A nanobody against a carboxypeptidase regulatory-like domain

Let's begin with a lysine. It sits on a strand of our target, a carboxypeptidase regulatory-like domain from Burkholderiales, and brings a positive charge to a site made mostly of uncharged side chains. Facing it is our binder, a nanobody of 115 residues. Nothing here is measured in a lab: the structures are predicted, and each outcome is a computed judgment of the interface.

Here is the target: MFSTHHALRRGALIGALAIGFLSPGLSQAAEVHHSGDVSYACGGVGEDNLKALQAMAPRFNLGFWMVEGPQGAYLANVPIQVKHEGKTVAAFTADGPLCYLKVPSGSYTIEGTHRQQKQSITVQTGNKNAYLRWTQ

And here is the starting nanobody: QVQLQESGGGLVQAGGSLRLSCAVSGIAVSIADMYWYRQAPGKQRELVAIILSEGYPMYADSAKGRFTISRDNTKNTVYLQMDNLKPEDTAVYYCNAWLNNDNYWGQGTQVTVSS

Numbering runs sequentially along each chain, with no antibody scheme. Our lysine is the target's Lys118, and it pairs with the binder's Asp33. Each round makes substitutions in the best binder so far, which we'll call the reference.

We start with E54D and Y59D, both in CDR2. In this variant, the binder's predicted hold on the target is far weaker. Glu54 only grazes the target's Thr88, and Tyr59 has no steady contact, yet the variant cannot be placed with confidence. The contacts don't explain this, and we can't separate the two substitutions.

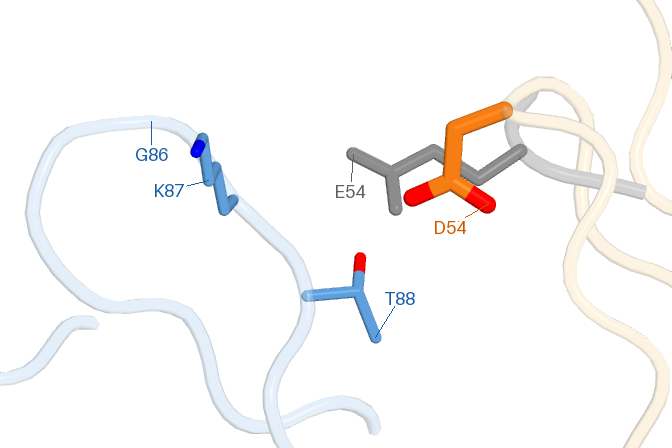
E54D near the target's Gly86, Lys87 and Thr88, with the old side chain gray, the new one orange and target residues blue. Each close-up shows one of several predicted models, with close polar atoms joined by dashes; the description keeps to bonds found in a majority of the models.

Next come Y56F in CDR2 and W98Y in CDR3, and the prediction is strongly unfavorable. Tyr56 rests against the target's Ala91, and Trp98 against its Gln117 and Lys118. Both positions stay aromatic, but one loses a hydroxyl and the other some ring surface. Either loss could matter.

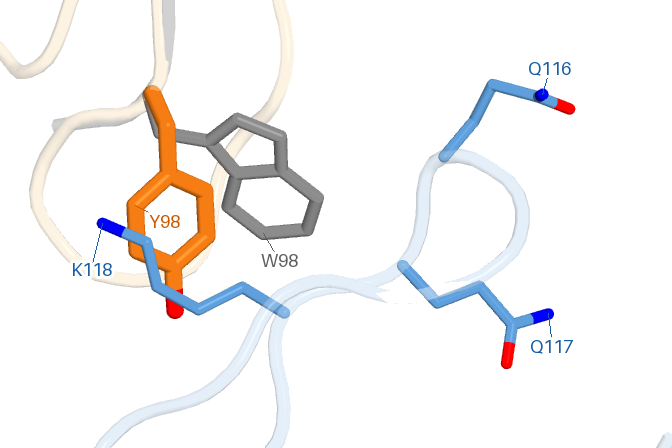
W98Y beside the target's Gln116, Gln117 and Lys118.

The computed effect of E54Y with Y59T, judged against the reference, is a large reduction in binding. An acid at the edge of the interface becomes a bulky ring, and a ring outside it becomes small and branched. No reliable complex emerges, and the sparse original contacts don't tell us why.

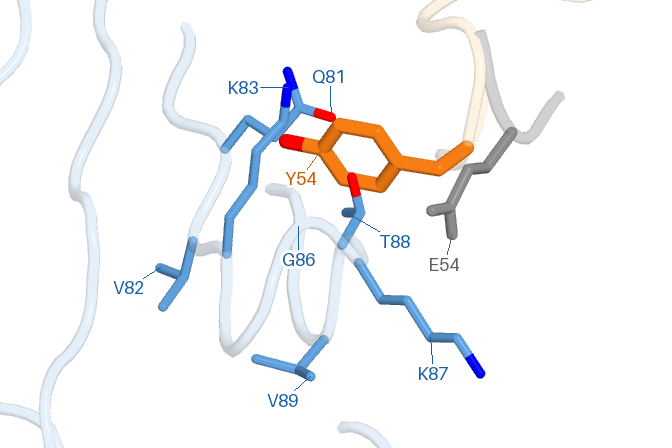
E54Y with nearby target residues, including Lys83, Lys87 and Thr88.

If D33Y, in CDR1, is tested, it is expected to come out far behind the reference. Asp33 forms a salt bridge with the target's Lys118 and a hydrogen bond with its Gln81, though it also lies near the target's negative Glu111. Tyrosine would relieve that repulsion, but losing the charge pair and adding bulk apparently cost more.

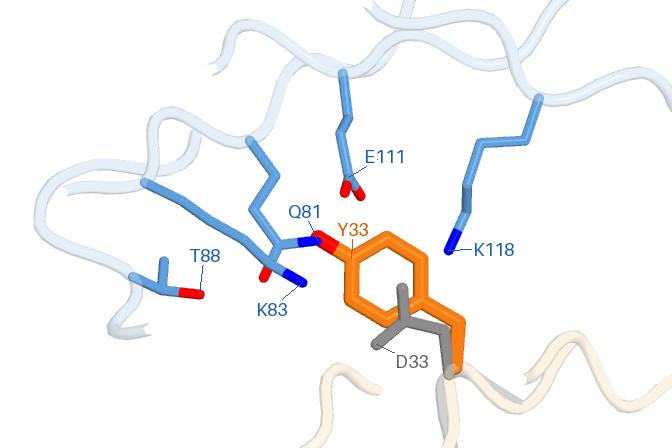
D33Y among the target's Gln81, Glu111 and Lys118.

The thing to know about L52Y with M58F is that the pair greatly weakens the modelled interaction. In CDR2, Leu52 lies against the target's Gln81, while Met58 nestles against its Pro79, Ala91 and Phe92. Rigid rings may not fit where these aliphatic chains do, though we have no trustworthy pose to check.

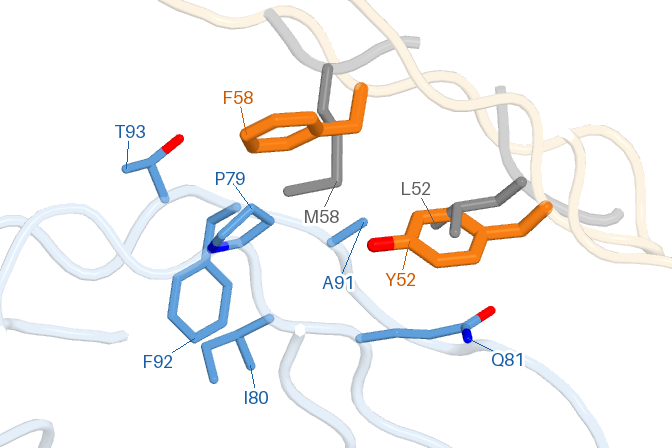
L52Y and M58F facing the target's Pro79, Gln81, Ala91 and Phe92.

In the M58S variant, the binder's hold is predicted to be much weaker. Serine is short and polar, so it probably cannot cover the nonpolar patch that methionine reaches on the target.

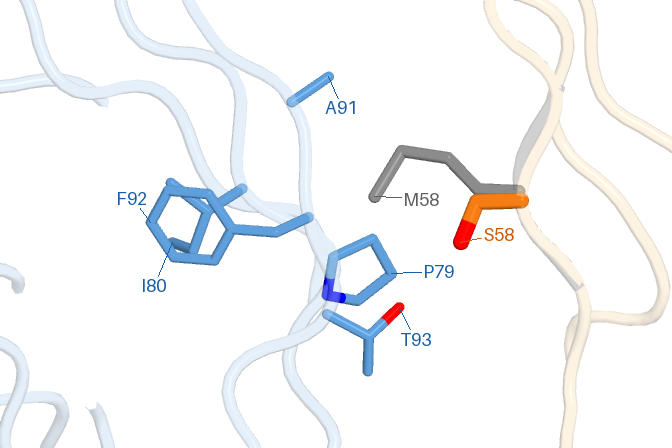
M58S opposite the target's Pro79, Ala91 and Phe92.

For M58L, the computed verdict is strongly unfavorable. Leucine keeps the greasy character and roughly the size of methionine, yet the binder finds no convincing placement. That suggests the patch around the target's Pro79 selects for shape as well as hydrophobicity.

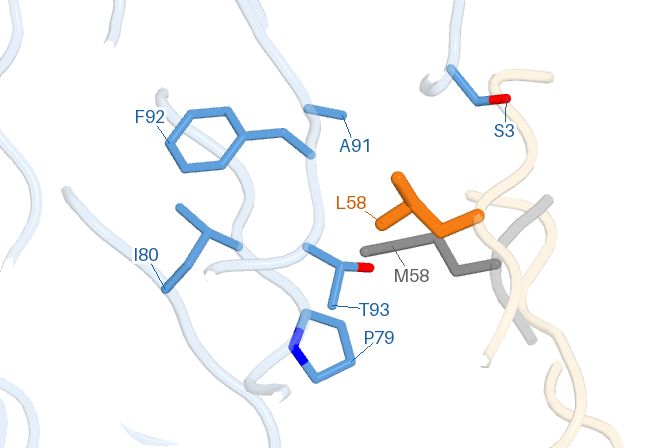
M58L with the target's Pro79, Ile80, Ala91 and Phe92.

Now take Y35N with Y59Q, whose predicted effect on binding is a large reduction. Tyr35, in CDR1, both leans on the target's Thr113 and hydrogen-bonds to it. Asparagine can make hydrogen bonds too, but probably lacks the reach. Still, the binder's Tyr59 changes as well, so we can't assign the blame.

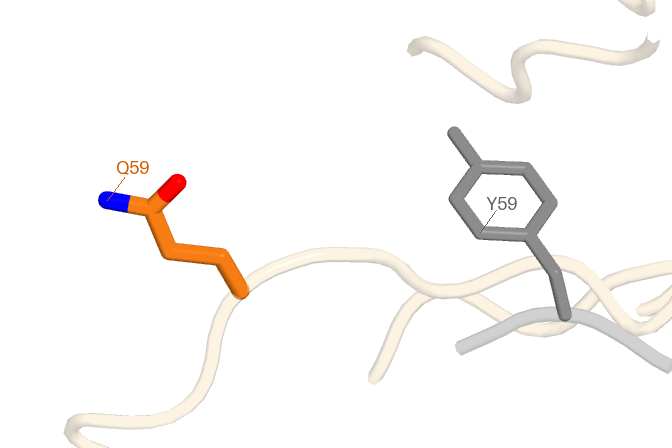
Y59Q, with no target residue close enough to be drawn.

Put M58V to the test and, by prediction, it should trail the reference by a long way. Valine is short and branches near the backbone. Taken with serine, leucine and the paired phenylalanine, it suggests that methionine's long, flexible, unbranched chain is what suits the target's Pro79, Ala91 and Phe92.

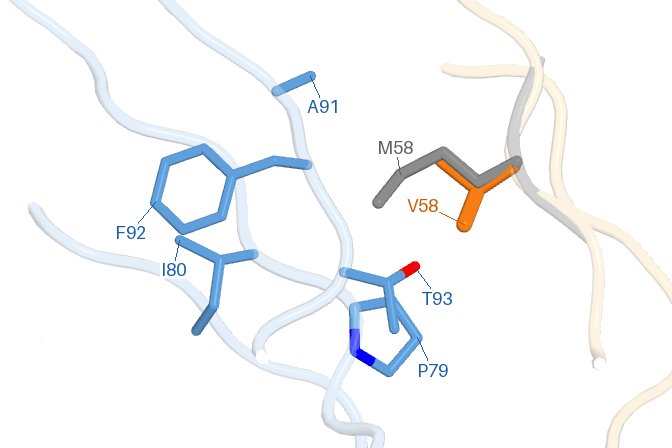
M58V across from the target's Pro79, Ala91 and Phe92.

What to know about L52D with Y56T is that they sharply weaken the predicted interaction. Leu52 and Tyr56 cover the target's Gln81 and Ala91, respectively. The replacements offer less nonpolar surface, and aspartate may be costly to bury, but neither change is tried alone.

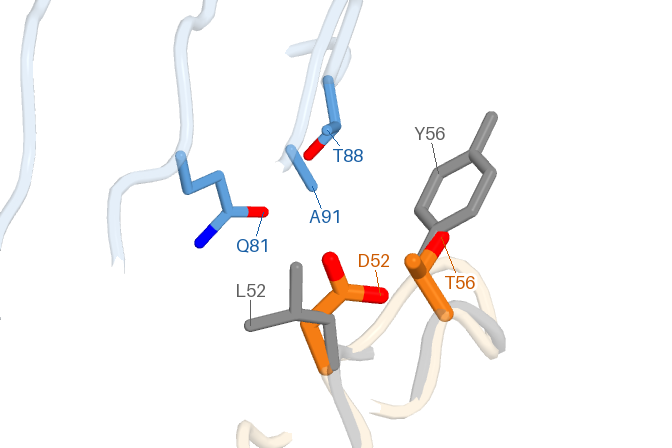
L52D and Y56T near the target's Gln81, Thr88 and Ala91.

With Y56Q, the binder's modelled grip is far weaker. A flexible amide replaces the ring lying on the target's Ala91, and the lost packing may be why no dependable pose appears. Our reference is still the starting nanobody.

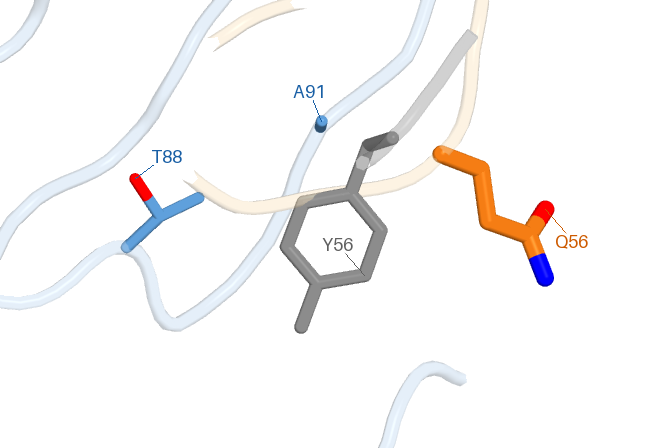
Y56Q beside the target's Thr88 and Ala91.

Next, E54N together with Y56Q: the prediction is favorable. Asn54 skims the target's Thr88, as glutamate does, and Gln56 only brushes the target's Ala91, where tyrosine packs. Compare the previous round, and you see that E54N turns the result around when Gln56 is present. Removing a negative charge may help, but the contacts show no clear gain, and we never see E54N alone. Both substitutions go into the new reference.

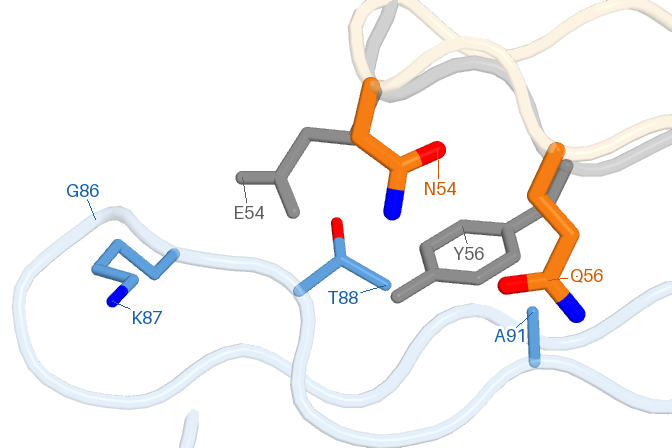
E54N and Y56Q alongside the target's Lys87, Thr88 and Ala91.

Judged against that reference, the effect of W98Y is a large drop in computed binding. This time the substitution stands alone, and it is enough to leave the pose uncertain. Tryptophan's broad double ring plausibly spans the target's Gln117 and Lys118 in a way that tyrosine cannot.

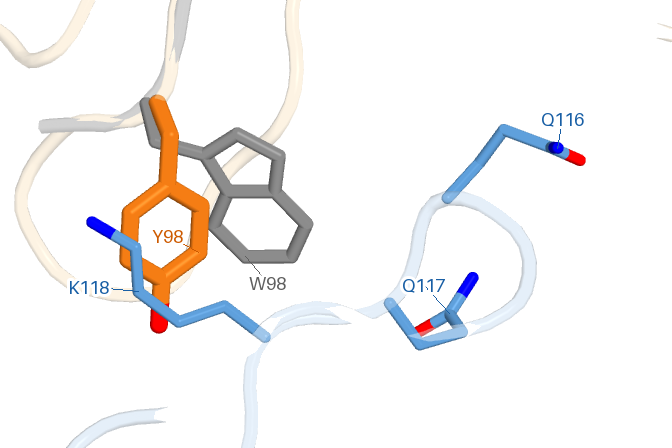
W98Y facing the target's Gln116, Gln117 and Lys118.

If Q56E is tested, it is predicted to land far behind the reference. Gln56 makes only glancing contact with the target's Ala91, and glutamate has nearly the same shape. The likely trouble is the added charge, or the loss of the amide's hydrogen-bond donor.

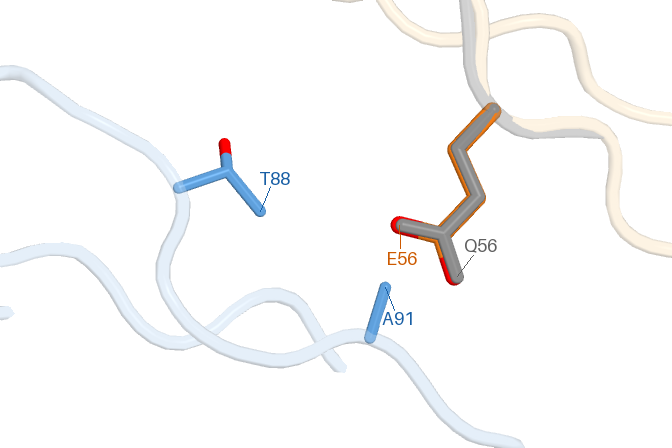
Q56E near the target's Thr88 and Ala91.

The thing to know about I31E, in CDR1, is that it strengthens the predicted interaction. Neither isoleucine nor glutamate makes steady contact here, and elsewhere the binder's Arg45 stops packing against the target's Gln116. So the contacts don't account for the gain, but Glu31 joins the reference.

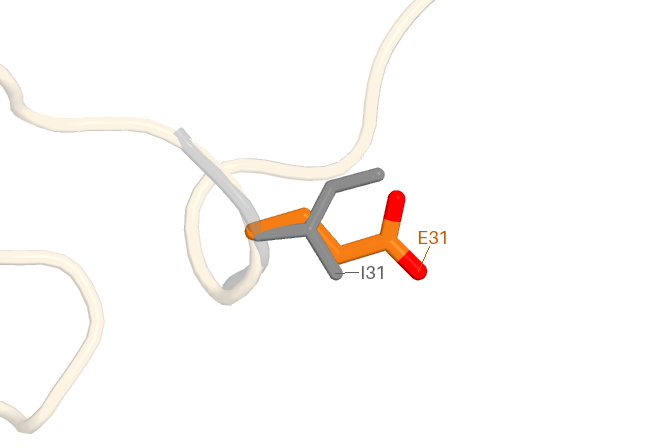
I31E, with no target residue near enough to be shown.

Our best design, then, carries I31E, E54N and Y56Q. It ranks far above the start, with a confidently predicted interface in which Gln56 hydrogen-bonds to the backbone of the target's Ala91.

Here is its sequence: QVQLQESGGGLVQAGGSLRLSCAVSGIAVSEADMYWYRQAPGKQRELVAIILSNGQPMYADSAKGRFTISRDNTKNTVYLQMDNLKPEDTAVYYCNAWLNNDNYWGQGTQVTVSS

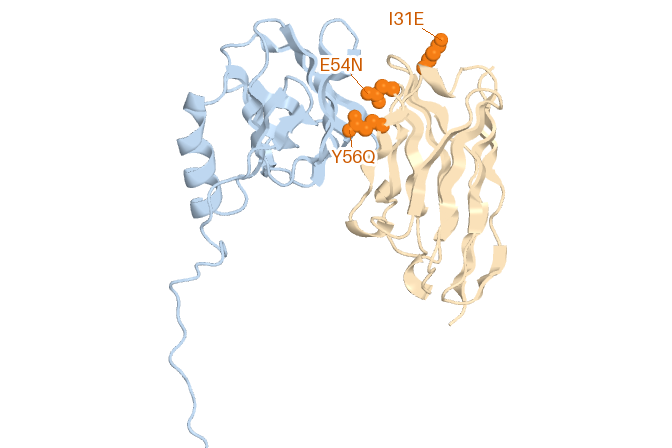
The whole final complex, with the target pale blue, the binder pale orange, and the side chains from I31E, E54N and Y56Q as orange spheres.

So what does this target want? The predictions favor a small acid at binder position 33 for the target's Lys118 and Gln81, a flexible methionine at 58 for its Pro79, Ala91 and Phe92, and a broad tryptophan at 98 for its Gln117 and Lys118. They also favor keeping the binder's Tyr35 and Leu52, although that evidence comes from paired substitutions. The binder's Ile50 meets the target's Pro79, and framework residues Tyr37, Arg45 and Trp105 meet the target's loop residue Gln116, but none of these is varied.

Around that core, the predictions favor neutral amides at binder positions 54 and 56 together, and glutamate at 31. They argue against glutamate at 56, or glutamine there while Glu54 remains, and they suggest caution with Tyr59, since every pair that replaces it fares poorly. Above all, they disfavor a bulky ring in place of the acid at 33, a short or branched chain at 58, and a smaller ring at 98.